Biochemist: How does an antibody grip a surface where glutamates and lysines crowd around a few hydrophobic side chains? That is the problem posed by this DUF2087 domain-containing protein from Staphylococcus.

The target sequence: MSDVKKRFMKDHKIHTIPRKEKDKKALMEIIAAEFESEKNYSEKEINAVLQSFYDDYVLLRRYLVDYSLLTRDNEGKEYKVSRNDEGIKNDE

The starting Fv, numbered sequentially along each chain: VH: QITLKESGPTLVKPTQTLTLTCTFSGFSLSTGGIKVSWIRQPPGKALEWLASILVPTLKYYNPSLKSRLTVTKDTSKNQVVLTMTNMDPVDTATYYCARTVLLVIDYWGQGTLVTVSS VL: DIQMTQSPSSLSTSVGDRVTITCRASQDISFRLAWYQQKPGKAPKLLIYDADTLQSGVASRFSGSGSGTDFTFTISSLQPEDVATYFCQQARSARLTFGQGTKLEIK

Predicted complex (target, then binder):
Amino acid sequence: MSDVKKRFMKDHKIHTIPRKEKDKKALMEIIAAEFESEKNYSEKEINAVLQSFYDDYVLLRRYLVDYSLLTRDNEGKEYKVSRNDEGIKNDE
Amino acid sequence: QITLKESGPTLVKPTQTLTLTCTFSGFSLSTGGIKVSWIRQPPGKALEWLASILVPTLKYYNPSLKSRLTVTKDTSKNQVVLTMTNMDPVDTATYYCARTVLLVIDYWGQGTLVTVSS
Amino acid sequence: DIQMTQSPSSLSTSVGDRVTITCRASQDISFRLAWYQQKPGKAPKLLIYDADTLQSGVASRFSGSGSGTDFTFTISSLQPEDVATYFCQQARSARLTFGQGTKLEIK
Repeated sequence: MSDVKKRFMKDHKIHTIPRKEKDKKALMEIIAAEFESEKNYSEKEINAVLQSFYDDYVLLRRYLVDYSLLTRDNEGKEYKVSRNDEGIKNDE
Repeated sequence: QITLKESGPTLVKPTQTLTLTCTFSGFSLSTGGIKVSWIRQPPGKALEWLASILVPTLKYYNPSLKSRLTVTKDTSKNQVVLTMTNMDPVDTATYYCARTVLLVIDYWGQGTLVTVSS
Repeated sequence: DIQMTQSPSSLSTSVGDRVTITCRASQDISFRLAWYQQKPGKAPKLLIYDADTLQSGVASRFSGSGSGTDFTFTISSLQPEDVATYFCQQARSARLTFGQGTKLEIK
């Protein structure tokens, strides 16, 4: 397996955004590990973490949401990191 | 030059609250992405992570100890404070503060031995 | 939480020998593993991160390998100053966990 962190990061920052979707998703999973599962975060808190990795933190946040690593609440004010319990379905 | 140093009492009685201060230099917690973590090591035993803080509102705690721990950051000072309630002799350990980036600890303080006894 | 198990618990060998220490994670952690050296009476020091990447200033006789759940740390030719306890640490989850350590001694 290619090490996405070695290829696209330097000095703990994202040097280059990957072109391939597979590599982008893998890089976003590395970034998502900075967040604790089952904890709600404000947009400011999310941005504070993302800024440490890349100047365009809005882009990173969009990727995290697009890849379902981050979800917004119903009111659009808080974010939650997706749980590693994907086998759980609605009670139907 | 990145440095971290722990300060606080070296002897605490059972049931008392421990308060440790980490003073750091050569980097800032005023920007996101860099955490200060607290890790302890009982004599001759494994390292145990206690808590981390990124910003005043974003804190992480070892779940087995969460009810006893509080970590705070003074953004006007390069200091992070750990409090641990209801100390017991089994909590005797060397306590380290450390810098954590991408969940890897790249700089450690020298550590401070805290002994809990009557 | 992710459990980290090191092997062996202790090791005694000769200067110049090759040393191998293993670390096993209770679940897949990809390449997200760090190795630390702790000399007697001192704080730990980062040697290797991301399973195989040497920290700046670390001697080239130290190396790491592995991915997923099984990881190996190697000293190619043991030196007297390498007497220490070595710890692995998973960097997959924000709830950091460490191996129990391997105490390395010289015969």

Structural biologist: All the structures and binding effects here are computed predictions, not laboratory measurements.

Biochemist: Relative to the start, would VH S30->N + VH T57->D + VL F31->Y be expected to raise or lower binding?

Structural biologist: Raise it greatly, most likely, so this becomes the parent sequence. VL Y31 packs against and hydrogen-bonds to target S2, where phenylalanine only grazed the N-terminus. VH N30 and D57 make little or no contact. The pose also shifts, giving VH G32 a backbone hydrogen bond to target S52 and settling VH P56 against target E45 and A48, so no single change can take the credit.

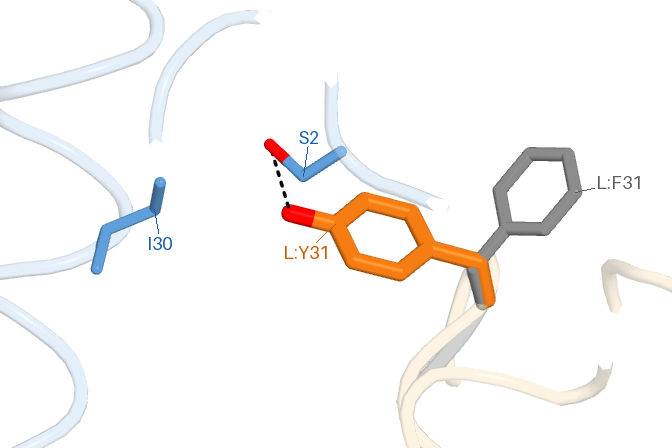
VL F31->Y near target S2 and I30, with the old binder laid onto the new pose, the old side chain gray, the new orange and the target's residues blue. Throughout, dashed lines are the polar contacts of just the one model drawn; the description keeps to bonds found in a majority of the models.

Biochemist: How does VH G33->W + VH V55->L + VL R95->H look for binding?

Structural biologist: Poor; predicted binding deteriorates. The tryptophan reaches target H12 and F53, but VH L55 loses valine's packing on target V49, and VL H95 trades a salt bridge to target E36 for a hydrogen bond. VH G32 also releases target S52. These losses may outweigh the added packing.

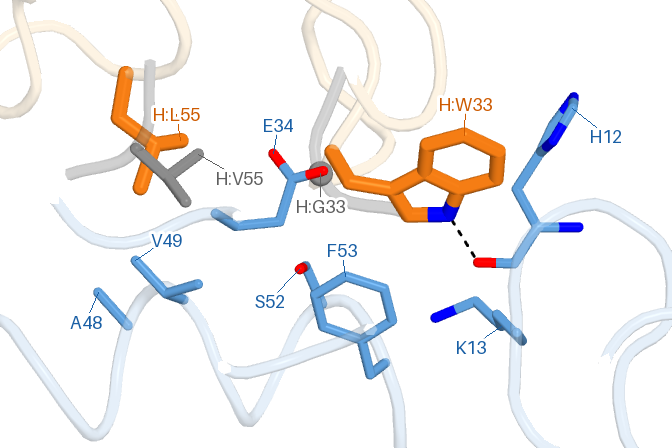
VH G33->W + VH V55->L near target H12, A48, V49 and F53.

Biochemist: How would binding shift with VH G32->N + VH L54->W + VL R92->S?

Structural biologist: It would likely weaken. VH W54 gains packing on target E34 and V49, and VL S92 a backbone hydrogen bond to target R83. However, VH N32 lacks glycine's bond to target S52, and VH Y60 stops packing against target K39 and Y41, which may cost more.

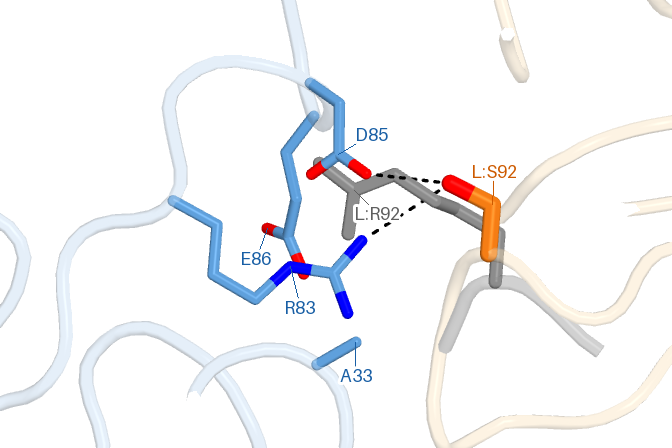
VL R92->S near target A33, R83 and D85.

Biochemist: Does the antibody bind better with VH G32->T + VH Y60->E + VH L102->K?

Structural biologist: No, far worse in the prediction, with no reliable pose. In the parent sequence, VH Y60 lies against target E36, K39 and Y41, and VH L102 against target F53. Putting charges into those packing sites is a plausible problem, as is losing the glycine.

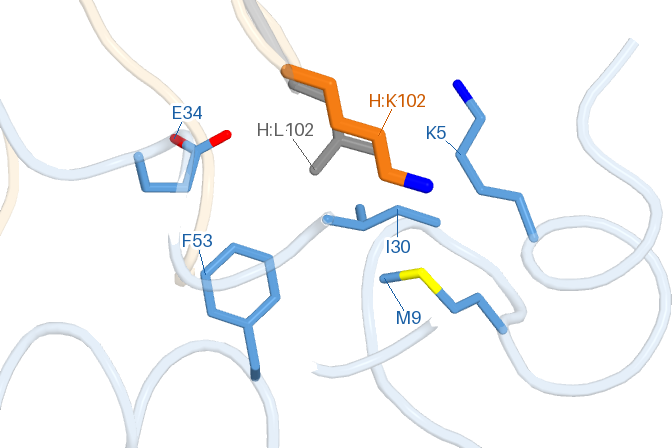
VH L102->K, laid onto the parent's pose, near target K5, M9 and F53.

Biochemist: Gain, loss or no change from VH L58->A + VH Y60->A + VL R32->L?

Structural biologist: A predicted loss. VH A58 gives up leucine's packing on target Y41 and E45. VH A60 still touches target E36 but lacks tyrosine's hydrogen bonds to target Y41 and the E34 backbone. VL L32 loses arginine's contact with target I30, and the pose shifts. The alanines seem too small to cover this patch.

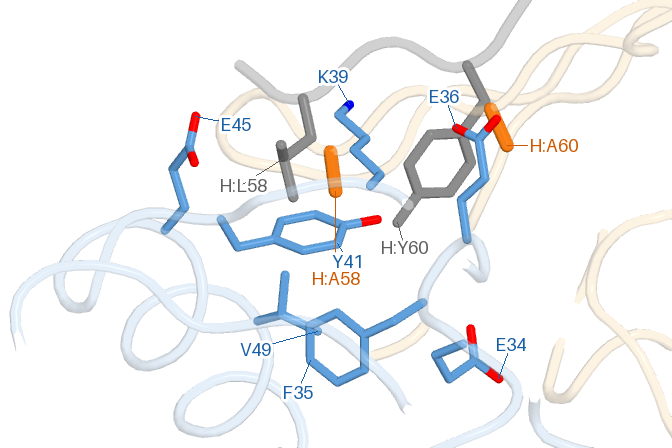
VH Y60->A + VH L58->A near target E36, Y41 and E45.

Biochemist: Would VH L58->I + VH K59->I + VH R99->T be expected to raise or lower binding?

Structural biologist: Lower it sharply, most likely. VH I58 keeps leucine's partners, and the replaced lysine and arginine hardly touched the target. Some contacts elsewhere go, including VH G32's bond to target S52, but others appear. The contacts don't explain so large a drop.

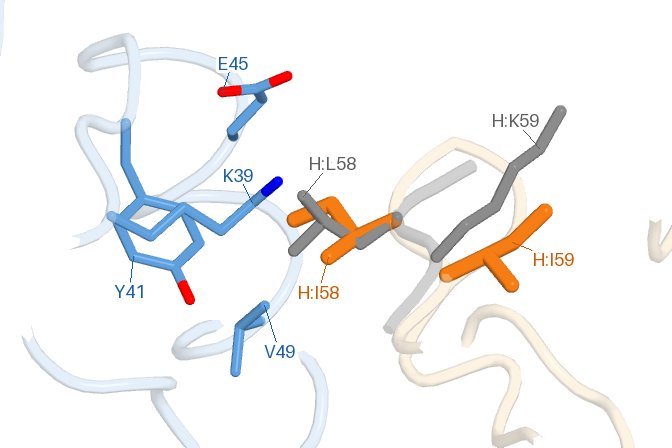
VH L58->I + VH K59->I near target K39, Y41 and E45.

Biochemist: How does VH N30->S + VH Y60->F + VL Y31->F look?

Structural biologist: Poor; modelled binding declines. VH N30 had little contact to lose, but each tyrosine sheds its hydroxyl. VH F60 packs against target F35 and E36, and VL F31 against target S2, both without the former hydrogen bonds. That suggests a ring alone falls short in at least one place.

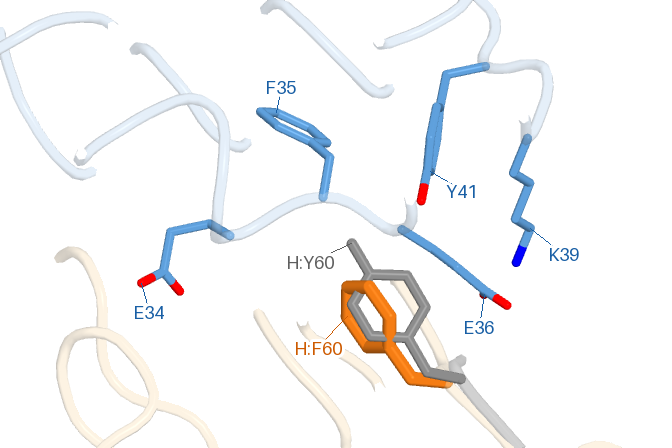
VH Y60->F near target E34, F35, E36 and Y41.

Biochemist: How would binding shift with VH G32->N + VH Y60->D + VL A94->I?

Structural biologist: It would likely weaken greatly. VL I94 packs against target E34, F35 and E36, which alanine only brushed. VH D60 forms a salt bridge with target K39, but loses the ring's packing and sits near target E36, which probably repels it. VH N32 again lacks the bond to target S52.

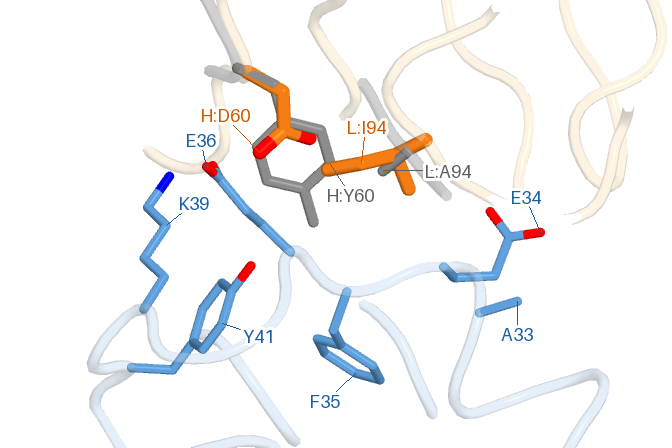
VH Y60->D + VL A94->I near target E34, F35, E36 and K39.

Biochemist: Does it bind better with VH N30->D + VH K59->V + VL Y31->F?

Structural biologist: No, the prediction is about the same, and the parent sequence stays. Both VH positions go from marginal contact to nothing steady. VL F31 loses the hydrogen bond to target S2 but packs across target M1, S2, K5 and I30. This hydroxyl therefore looks dispensable, which points toward VH Y60 in the design that removed both.

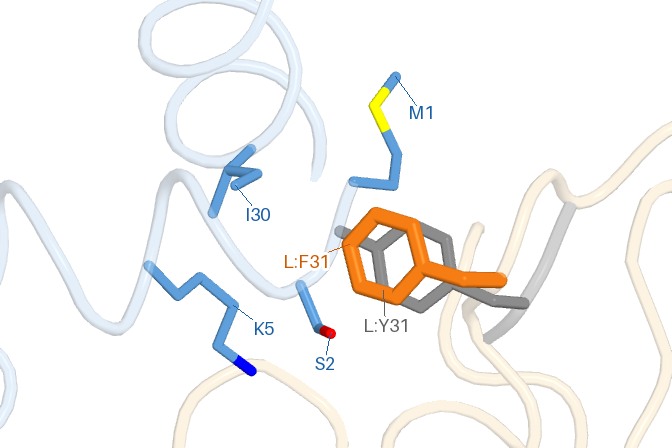
VL Y31->F near target M1, S2, K5 and I30.

Biochemist: Gain, loss or no change from VH K35->E + VH V55->D + VH Y60->F?

Structural biologist: A large predicted loss, with no trustworthy pose. In the parent sequence, VH K35 forms a salt bridge with target E34, so glutamate would probably be repelled. The design also puts a charge where VH V55 meets hydrophobic target V49, and removes VH Y60's hydroxyl.

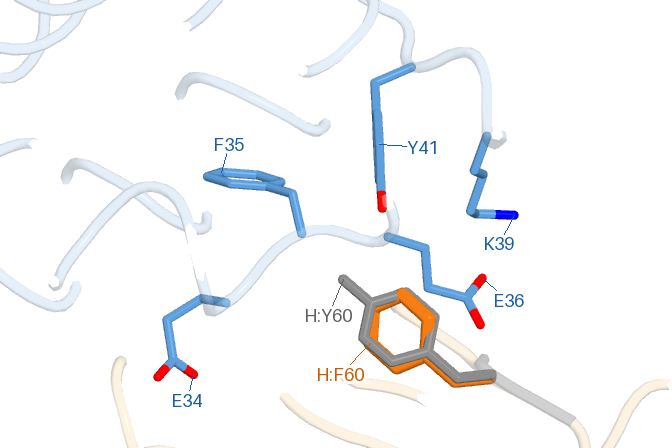
VH Y60->F, laid onto the parent's pose, near target E34, E36 and Y41.

Biochemist: Would VH G32->Y + VH K35->H + VH L58->R be expected to raise or lower binding?

Structural biologist: Lower it greatly, most likely. No dependable pose emerges, so I can only reason from the old contacts. Tyrosine may crowd the backbone's approach to target S52, mostly neutral histidine is a poor salt-bridge partner for target E34, and arginine may disturb packing on target Y41.

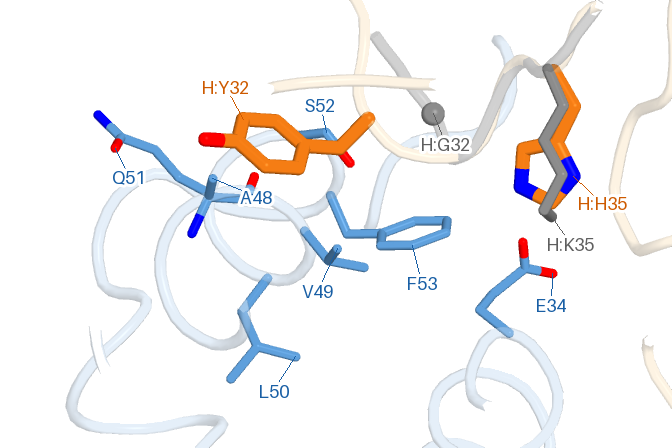
VH G32->Y + VH K35->H, laid onto the parent's pose, near target E34, V49 and S52.

Biochemist: How does VH V101->T + VH L102->I + VL T53->S look?

Structural biologist: Poor; computed binding falls. VH T101 keeps valine's contact with target H12, but VH I102 meets target M9 instead of F53, and VL S53 loses threonine's packing on target M1. Side-chain shape, even where it branches, may matter here.

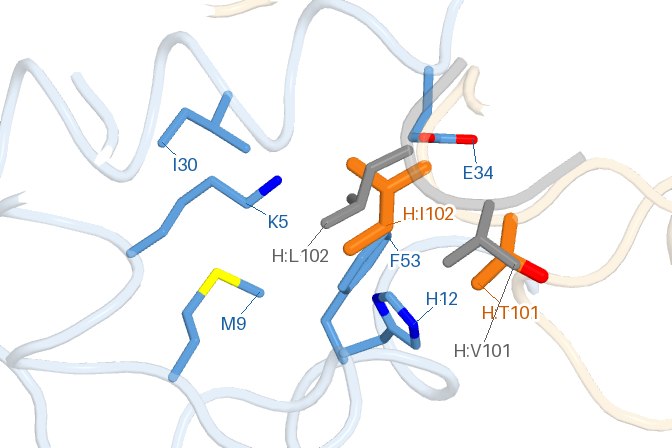
VH L102->I + VH V101->T near target M9, H12 and F53.

Biochemist: How would binding shift with VH T31->L + VH G33->R + VH R99->G?

Structural biologist: It would likely weaken severely, and the pose is uncertain. The original residues only skim the target, so lost contacts explain little. Arginine may fit badly near target S52 and F53, or glycine may loosen CDR-H3.

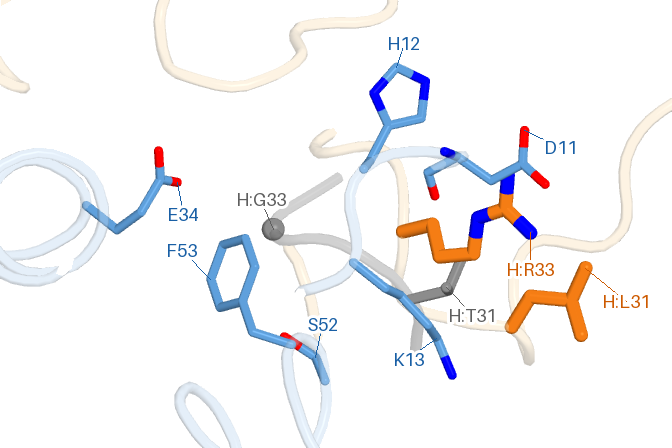
VH G33->R + VH T31->L, laid onto the parent's pose, near target H12, K13, S52 and F53.

Biochemist: Does it bind better with VH G33->E + VH P56->N + VH K59->D?

Structural biologist: Yes, better in the prediction, and this becomes the parent sequence. Where glycine made scant contact, VH E33 packs against target H12, S52 and F53, with a hydrogen bond to H12 and a backbone one to S52. VH D59 forms a salt bridge with target K39, replacing a like-charged lysine. Together these may outweigh the packing lost with VH P56. The pose shifts, and the hydrogen bonds from VH G32 to target S52 and VH Y60 to target Y41 disappear, so neither seems essential.

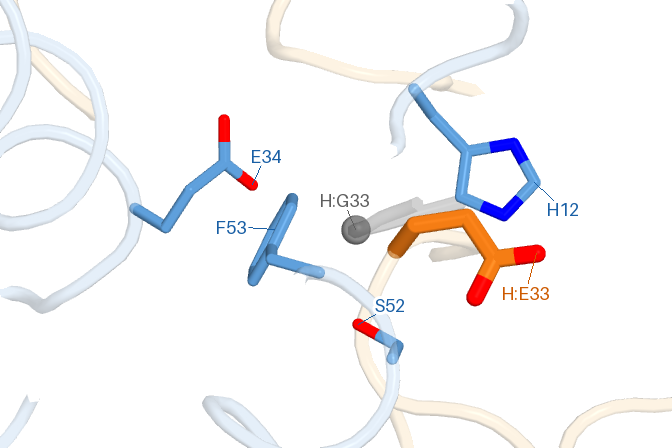
VH G33->E near target H12, E34, S52 and F53.

Biochemist: Gain, loss or no change from VH G32->T + VH Y60->H + VH L103->N?

Structural biologist: A large predicted loss, without a credible pose. Histidine may not span the target surface from F35 to Y41 as tyrosine does, and polar asparagine replaces a leucine resting on target A33 and E34. Threonine also adds bulk where glycine lies close to the target's helix.

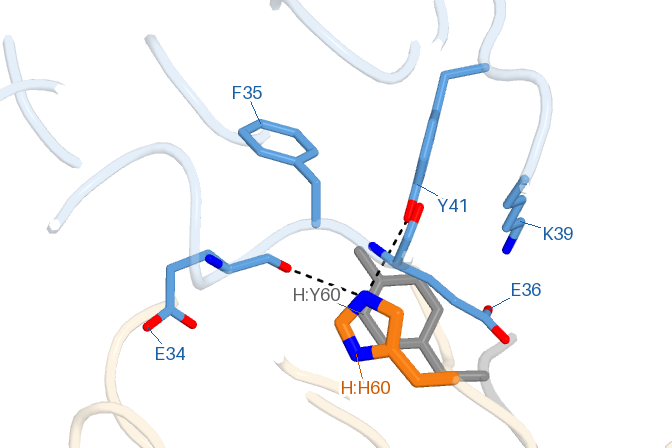
VH Y60->H near target F35, E36, K39 and Y41.

Biochemist: Which design ranks highest overall?

Structural biologist: The one carrying VH S30->N + VH G33->E + VH P56->N + VH T57->D + VH K59->D + VL F31->Y. It is predicted to bind far better than the start, with a confidently modelled interface.

Its sequence: VH: QITLKESGPTLVKPTQTLTLTCTFSGFSLNTGEIKVSWIRQPPGKALEWLASILVNDLDYYNPSLKSRLTVTKDTSKNQVVLTMTNMDPVDTATYYCARTVLLVIDYWGQGTLVTVSS VL: DIQMTQSPSSLSTSVGDRVTITCRASQDISYRLAWYQQKPGKAPKLLIYDADTLQSGVASRFSGSGSGTDFTFTISSLQPEDVATYFCQQARSARLTFGQGTKLEIK

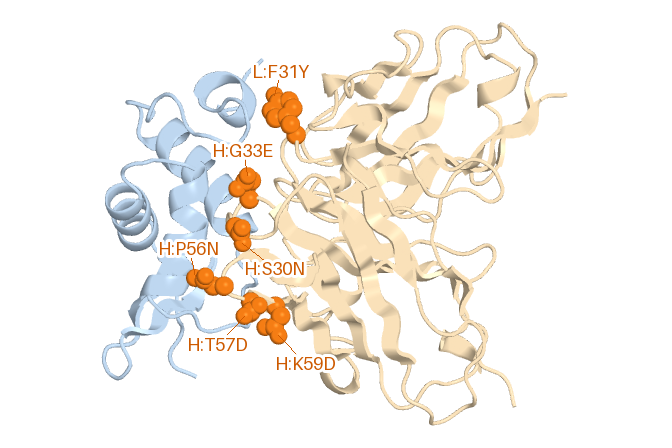
The whole final complex, with the target pale blue, the binder pale orange and side chains that differ from the start as orange spheres.

Biochemist: So what does this target want from a binder?

Structural biologist: The predictions favor close packing surrounded by matched charges. That means tyrosine at VH 60, packing and hydrogen-bonding to the target's E34 backbone, leucines at VH 58, 102 and 103 against target Y41, F53 and A33 respectively, and valine at VH 55 against target A48. They also favor glycine at VH 32, glutamate at VH 33 beside target H12, and an aromatic ring at VL 31.

Around these, VH K35 pairs with target E34, and VH D59 with target K39. VL D50 and D52 meet target K5 and K6, while VL R32, R92 and R95 meet target D3, E29 and the E36/E38 pair.

The predictions discourage replacing VH G32, K35, L58, Y60 or L102, and especially putting charges into packing sites or against like charges. Every design altering one of those residues fares worse, though the changes always come in groups, so each residue's share remains an inference.